# Nanobody design against UPF0145 protein Desti_0959

The target is the UPF0145 protein Desti_0959, or possibly one domain of it. Its site combines an N-terminal strand with a neighbouring helix, acidic in the middle and basic toward its end.

Target sequence: MFITTQDNFADHEIVQTLGIVKGNTVRARHIGKDIMAGLRNIVGGEIVEYTKMLAEAREQSLDRMIAEARKLGADGIVAMRMVTSTAGQTAAEILAYGTAVKLRKK

Starting nanobody: QGQLVESGGGLVQPGGSLRLSCADAGSTFSNYSMAWYRQAPGKERELVARISNTGTIYYADFVKGRFTISRDNAKSTLYLQMNSLKPEDTAMYYCARREYRGDLIEDYWGQGTRVTVSA

In silico complex, binder last:
């Protein structure tokens, strides 16, 4: 699966647009005792356990978007973006989205 | 297609175990996010597990503690320990290396190793 934040690929031609694809992961903004234990390991202003959890959420959202594109028979995704939002007062969402396309090599 | 070589597949009875290996002979293995995917006949290729270059791990929902992904950066090898195997786990299993180049994200695939779970 070829993926870019650009509108096109330098070495591939878009031959079909297949539609918008999305992948999301929702995490609680506070996860009880486990997050509090991680907050005590602050090193250089970084909360290491929280950094790891956010990295997992980004990877998961990306993989879910790719899975949606594969169901459409896509070769790639263009105009890919990642955004975060609040889902209610207690949860955060990481959303990946883009346009699924068919490609032909130039 | 890439320099990823999977091994360890085979025929196993339900409830059995297999350990898959993936050798990455031609790259700086420790810099890459690595994953196992599978494809059953007539189905789409699906993620099984991912392990980041920092060791962060994510599993598909259907794994539910039955499989364990790991990596040995010194040997440039990715592993999947599969326990409590079910007939629905029958598939071709693929190793994948994810590369990031600015805005371009590419996956490189191995040839796959076949896993068959049947009585």
């Amino acid at each position: 699966m070829f993926i870019t934040t650009q509108d096109n690929f330098a070495d591939h031609e878009i031959v079909q647009t297949l539609g918008i694809v999305k992948g999301n992961t929702v995490r609680a903004r506070h996860i009880g005792k486990d997050i509090m234990a991680g907050l005590r390991n602050i090193v250089g202003g970084e909360i290491v356990e929280y950094t790891k959890m956010l990295a997992e959420a980004r990877e998961q959202s990306l993989d879910r978007m790719i899975a949606e594109a594969r169901k459409l028979g896509a070769d790639g995704i263009v105009a890919m973006r990642m955004v975060t939002s609040t889902a209610g007062q207690t949860a955060a969402e990481i959303l990946a989205y883009g346009t699924a396309v068919k490609l032909r090599k130039k | 297609q890439g320099q990823l070589v999977e091994s360890g597949g085979g025929l196993v009875q339900p409830g059995g175990s297999l350990r898959l290996s993936c050798a990455d002979a031609g790259s700086t293995f420790s810099n890459y996010s690595m994953a196992w995917y599978r494809q059953a006949p007539g189905k789409e290729r699906e993620l099984v597990a991912r392990i980041s270059n920092t060791g962060t791990i994510y599993y598909a929902d259907f794994v539910k503690g039955r499989f364990t992904i790991s990596r040995d950066n010194a040997k440039s090898t990715l592993y999947l320990q599969m326990n409590s195997l079910k007939p629905e786990d029958t598939a071709m299993y693929y190793c994948a290396r994810r590369e990031y180049r600015g805005d371009l994200i590419e996956d490189y695939w191995g040839q796959g190793t076949r896993v068959t779970v049947s009585a």

All structures and binding effects here are computed, not measured. Numbering is sequential along each chain and follows no antibody scheme.

At the start, binder CDR3 residues L104, I105 and E106 lie against target F9, I3 and F2, respectively. Binder R50 and R98 form salt bridges with E59 and D63 of the target helix. Each variant is built on and compared with the baseline, the best design so far.

## CDR3 beside the target's N-terminus

With L to Y at position 104, the binder ends up with better predicted binding, and this variant becomes the baseline. Leucine touches only target F9, whereas tyrosine also reaches F2. Covering both rings plausibly helps, although contacts elsewhere shift too, including a new salt bridge from binder E44 to target K71.

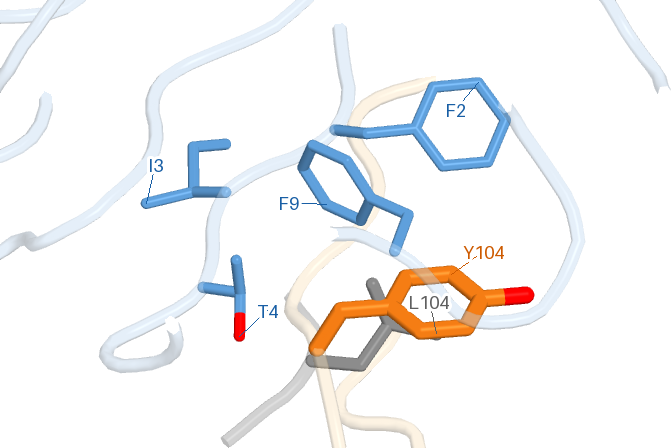
L to Y at position 104, with the old side chain gray, the new one orange, and target F2, I3, T4 and F9 blue. Only one of the repeated predictions is pictured each time, with dashes for its possible hydrogen bonds; some don't hold up in repeat predictions, and the text doesn't count them.

Bearing E to M at position 106, the binder is predicted to bind less strongly. Either side chain rests against target F2, so the more hydrophobic methionine finds no new partner. Binder L47 and T56 lose contact with the target helix, which may contribute.

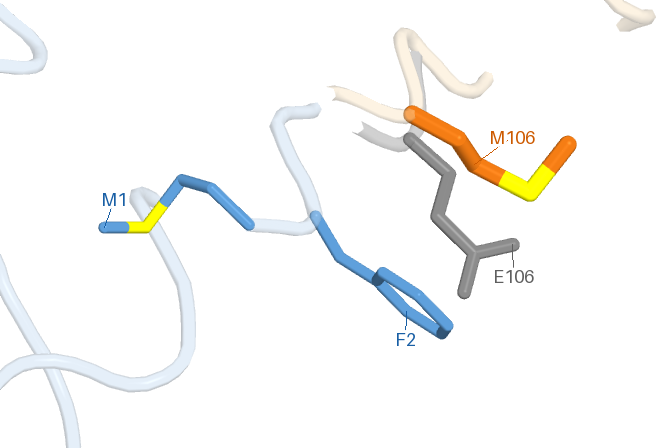
E to M at position 106, beside target M1 and F2.

The D to Q change at position 103 seems to hurt predicted binding. The backbone hydrogen bond to target T4 survives, and glutamine adds contact with target Q6. These local contacts do not explain the decline, though binder S33, Y37 and E44 lose polar links to the helix.

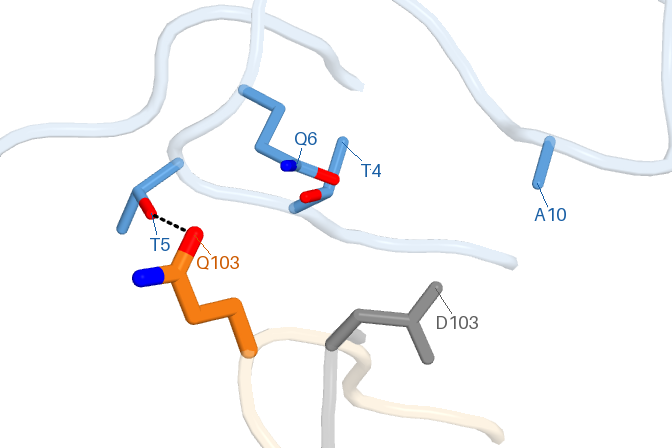
D to Q at position 103, near target T4, T5, Q6 and A10.

Think of D to T at position 103 as a large predicted downgrade. Aspartate bonds to target T4 through its backbone, yet with threonine no reliable complex emerges. Aspartate may favor a loop shape that its replacements support less well.

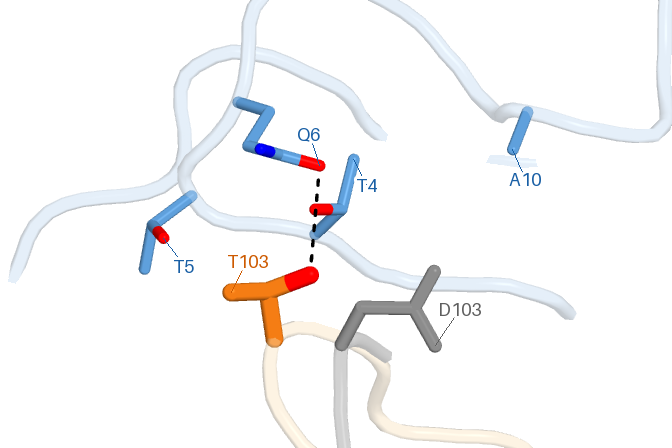
D to T at position 103, near target T4, T5, Q6 and A10.

## The helix face and the strand edge

After Y to T at position 58, the modelled interaction is essentially undisturbed, and the baseline keeps tyrosine. This CDR2 residue gives up its hydrogen bond and packing with target Q60 and touches target E56 instead, suggesting that the Q60 contact is replaceable.

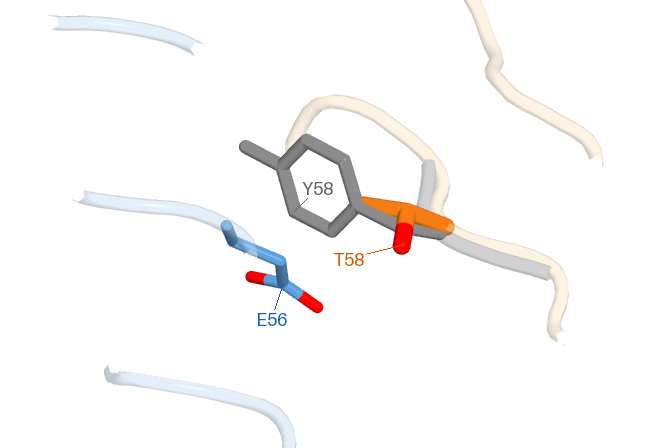
Y to T at position 58 beside target E56, with the old binder laid onto the new pose.

As for Y to D at position 104 with I to M at position 105, predicted binding ends up worse. Methionine preserves the backbone pairing and side-chain contact with target I3. Aspartate hydrogen-bonds to target T4 but leaves the F2 and F9 rings, a plausible cost, although neither mutation is tested alone.

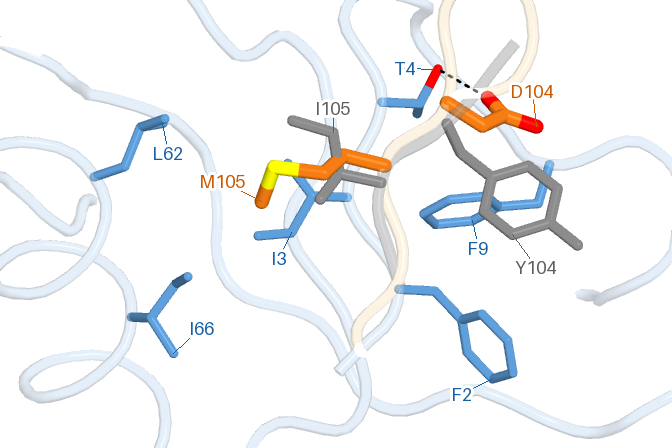
Y to D at position 104 and I to M at position 105, among target F2, I3, T4 and F9.

Carrying I to W at position 105, the binder is expected to bind far less strongly. Isoleucine sits against target I3 and pairs with its backbone, whereas the tryptophan variant cannot be placed with confidence. The bulky indole may not fit where the two backbones meet.

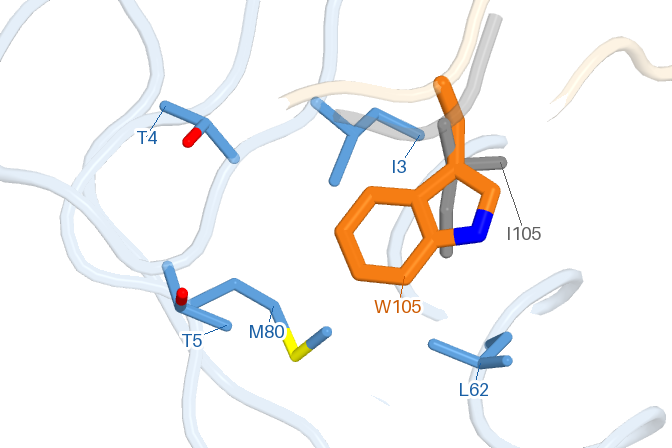
I to W at position 105, near target I3, L62 and M80.

Changing E to S at position 106 and D to E at position 107 seems to weaken predicted binding. Binder residue 106 still touches target F2, while 107 still pairs with the backbone of target M1 and sits near the like-charged target D63. The unchanged contacts offer no explanation.

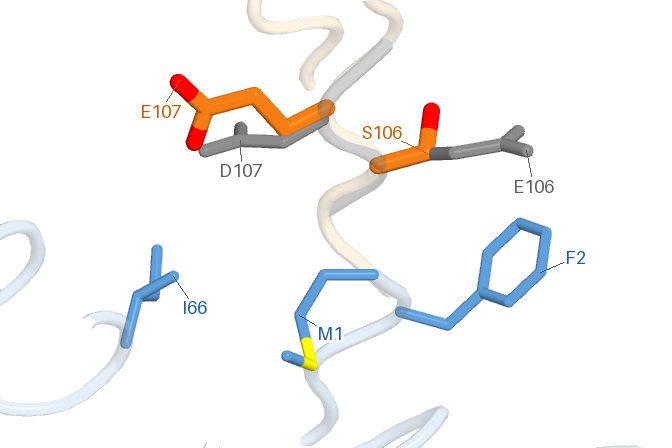
E to S at position 106 and D to E at position 107, with target M1, F2 and I66.

R to S at position 98 amounts to a severe predicted downgrade, with no dependable bound arrangement. Arginine forms salt bridges with target E59 and D63. Serine is short and neutral, and probably leaves this acidic patch without a key partner.

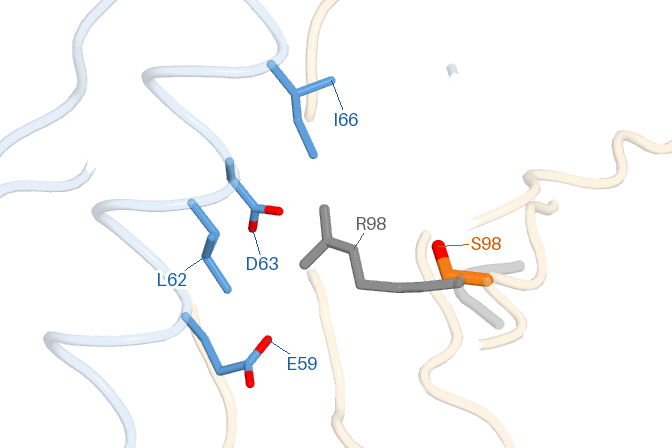
R to S at position 98, facing target E59, L62, D63 and I66.

Due to Y to R at position 104 together with E to S at position 106, the modelled interaction is reinforced, and both mutations enter the baseline. Arginine retains contact with target F2 and F9 and adds a salt bridge to target D11, while serine stays against F2. A long side chain with a positive tip plausibly suits aromatic rings bordered by an acid, but the gain belongs to the pair. Elsewhere, binder Y58 replaces Y37 in hydrogen-bonding to target D63.

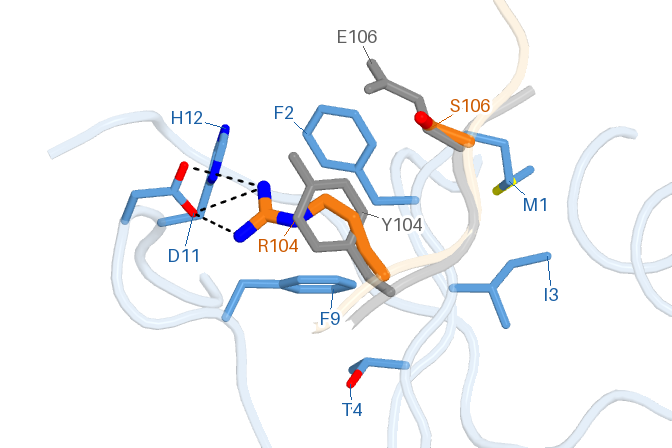
Y to R at position 104 and E to S at position 106, with target F2, F9, D11 and H12.

## Around the acidic patch

With Y to W at position 58 and D to I at position 103, predicted binding ends up far worse. In the baseline, binder Y58 lies along target E56, E59, Q60 and D63, and binder D103 bonds to target T4. The variant yields no trustworthy complex. Earlier losses at 103 make isoleucine a suspect, without clearing tryptophan.

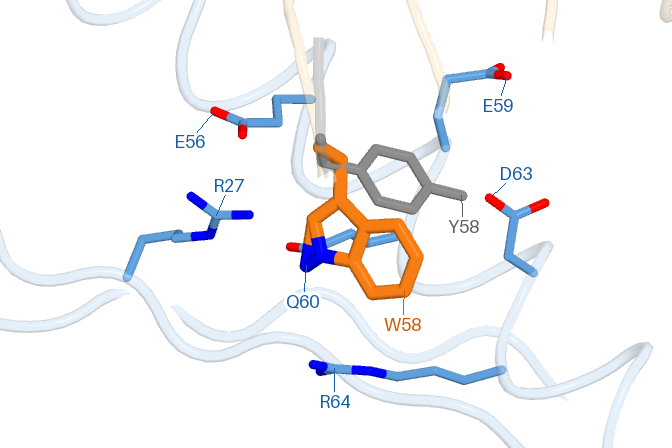
Y to W at position 58, near target E56, E59, Q60 and D63.

Bearing T to H at position 56 and R to H at position 98, the binder has much weaker predicted affinity. Binder residue 56 shifts from target E56 to K52. Histidine at 98 hydrogen-bonds to target E59 and D63 and touches L62, but the salt bridges disappear. Histidine is mostly neutral, so lost charge is a likely cause, though the mutations are not separated.

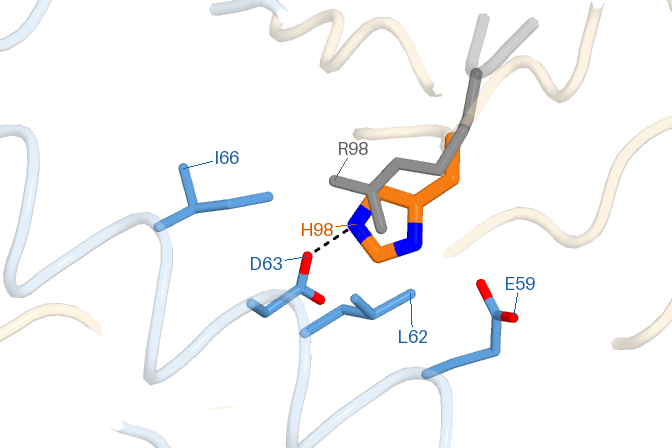
R to H at position 98, facing target E59, L62, D63 and I66.

The S to L change at position 33 seems to help predicted binding and joins the baseline. Serine in CDR1 only grazes target E59, while leucine settles against it, probably covering the hydrocarbon stretch of the glutamate. Nearby contacts rearrange: binder Y37 regains its hydrogen bond to target D63, and binder L47 moves from target D63 to Q60.

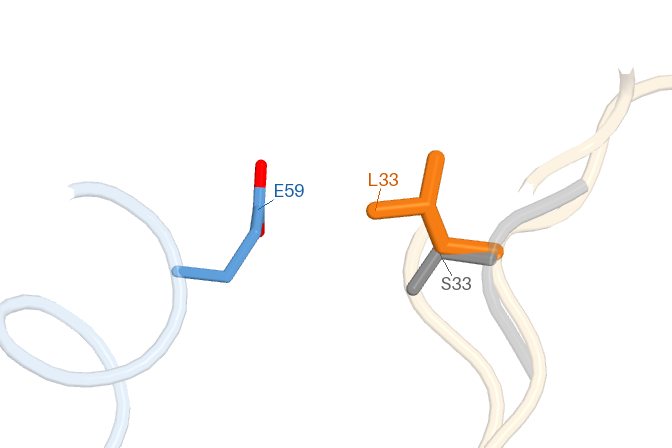
S to L at position 33, beside target E59.

Think of R to K at position 98 with Y to N at position 100 as a predicted downgrade. Lysine keeps the salt bridge to target D63 but loses E59 and L62. Asparagine has no lasting contact where tyrosine touched and hydrogen-bonded to target E59. Both mutations thus release E59, which may explain the loss.

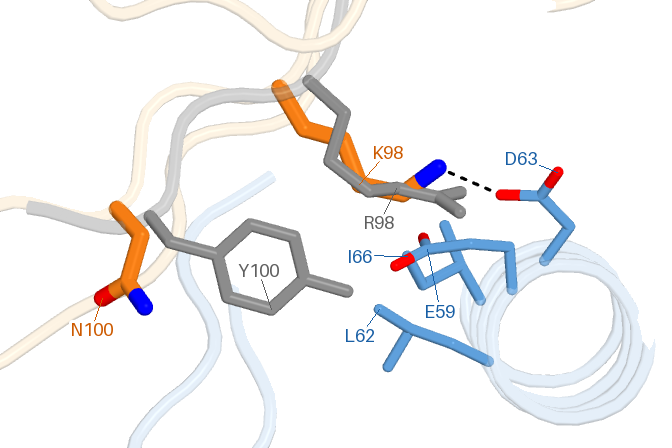
R to K at position 98 and Y to N at position 100, with target E59, L62 and D63.

Due to R to Y at position 98, the computed interaction is badly undermined, and the binder finds no convincing placement. Tyrosine offers bulk and a hydroxyl, but presumably cannot replace arginine's charge pairing with target E59 and D63.

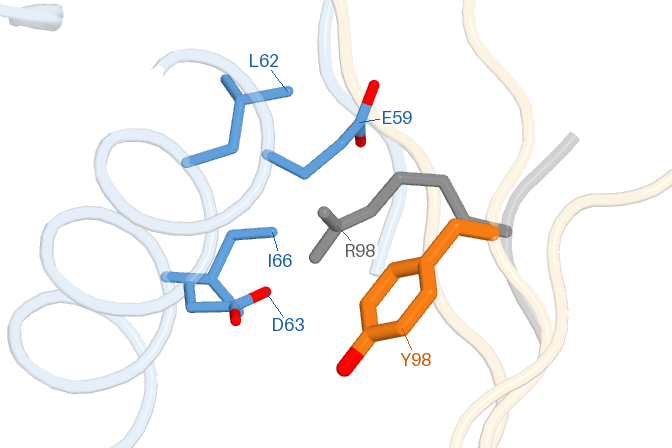
R to Y at position 98 near target E59, L62, D63 and I66, with the variant laid onto the earlier design's pose.

## Between strand and helix, and along the rim

As for I to F at position 105 with D to W at position 107, predicted binding ends up far worse. Phenylalanine keeps the contacts with target I3 and also reaches L62 and M80. Tryptophan merely brushes target D63, giving up aspartate's backbone bond to target M1, contact with I66 and salt bridge to R70. The added hydrophobic contact apparently cannot compensate.

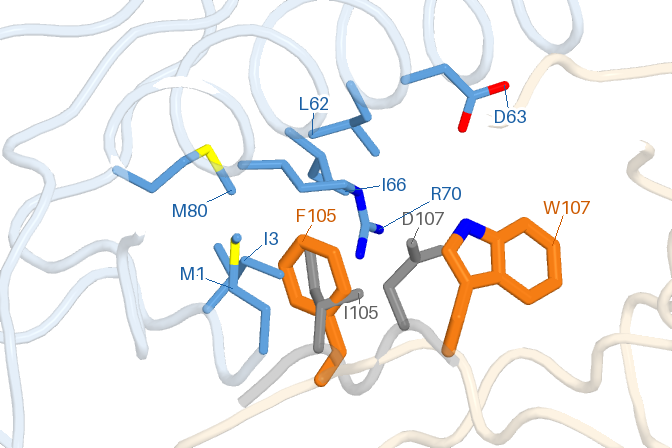
I to F at position 105 and D to W at position 107, among target M1, I3, L62, R70 and M80.

Bearing only D to W at position 107, the binder is again predicted to bind far less strongly. Tryptophan touches target I66, but the links to target M1 and R70 are gone. This mutation suffices for a large loss, probably by unfastening the end of CDR3 from both strand and helix. The effect of phenylalanine alone at 105 remains unknown.

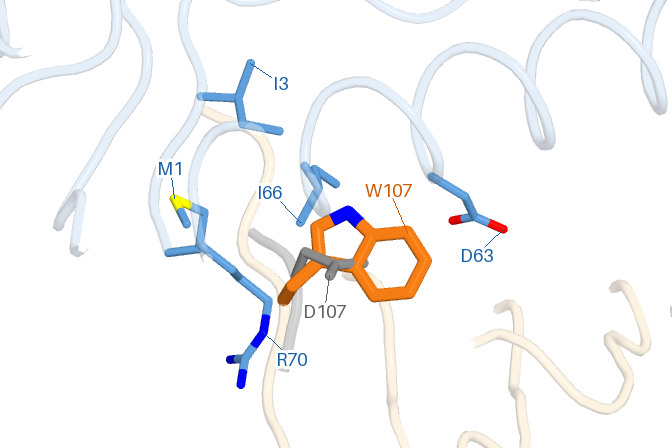
D to W at position 107, near target M1, I66 and R70.

The I to L change at position 105 seems to hurt computed binding. Both isomers touch target I3 and pair with its backbone, so the contacts do not show why. Isoleucine's branching near the backbone may better support an extended strand.

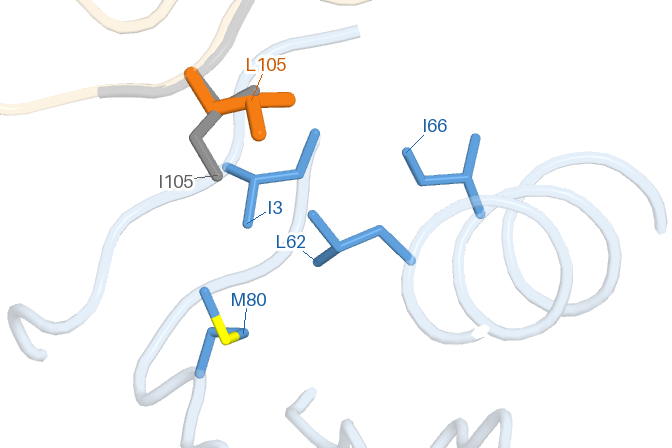
I to L at position 105, with target I3, L62, I66 and M80.

Think of Y to H at position 58 with Y to H at position 100 as roughly neutral for predicted binding, so the baseline stands. The histidines preserve the hydrogen bonds to target Q60 and E59, respectively, and binder residue 58 still touches target E56. Keeping those bonds may be enough, even though residue 100 no longer lies against E59.

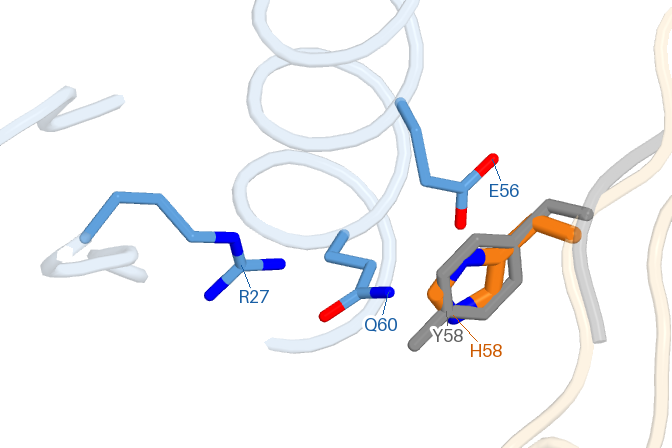
Y to H at position 58, near target R27, E56 and Q60.

## What the target wants

The best design carries S to L at position 33, L to R at position 104 and E to S at position 106. It is predicted to bind far better than the starting nanobody, with a confidently modelled interface.

Final sequence: QGQLVESGGGLVQPGGSLRLSCADAGSTFSNYLMAWYRQAPGKERELVARISNTGTIYYADFVKGRFTISRDNAKSTLYLQMNSLKPEDTAMYYCARREYRGDRISDYWGQGTRVTVSA

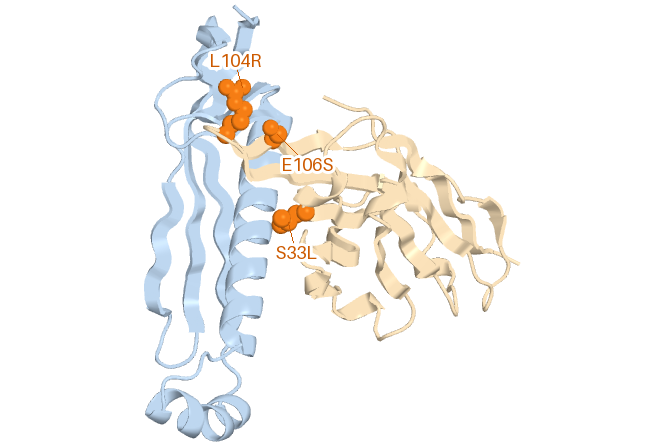
The final complex, with the target pale blue, the binder pale orange and side chains that differ from the start as orange spheres.

Along the target strand, the predictions favor a CDR3 held by backbone hydrogen bonds, with aspartate at 103, isoleucine at 105 and aspartate at 107, which also pairs with target R70. Position 104 does best with a long side chain spanning target F2 and F9. Arginine, tested alongside serine at 106, also reaches target D11.

On the helix, they favor binder R98 bridging target E59 and D63, with leucine at 33 and a hydrogen-bonding ring at 100 beside E59. Binder position 58 is more tolerant, accepting threonine or, in a paired mutation, histidine. The changes to avoid are replacing R98 or D103, placing tryptophan at 105 or 107, and assuming that a conservative swap is harmless because its contacts look the same.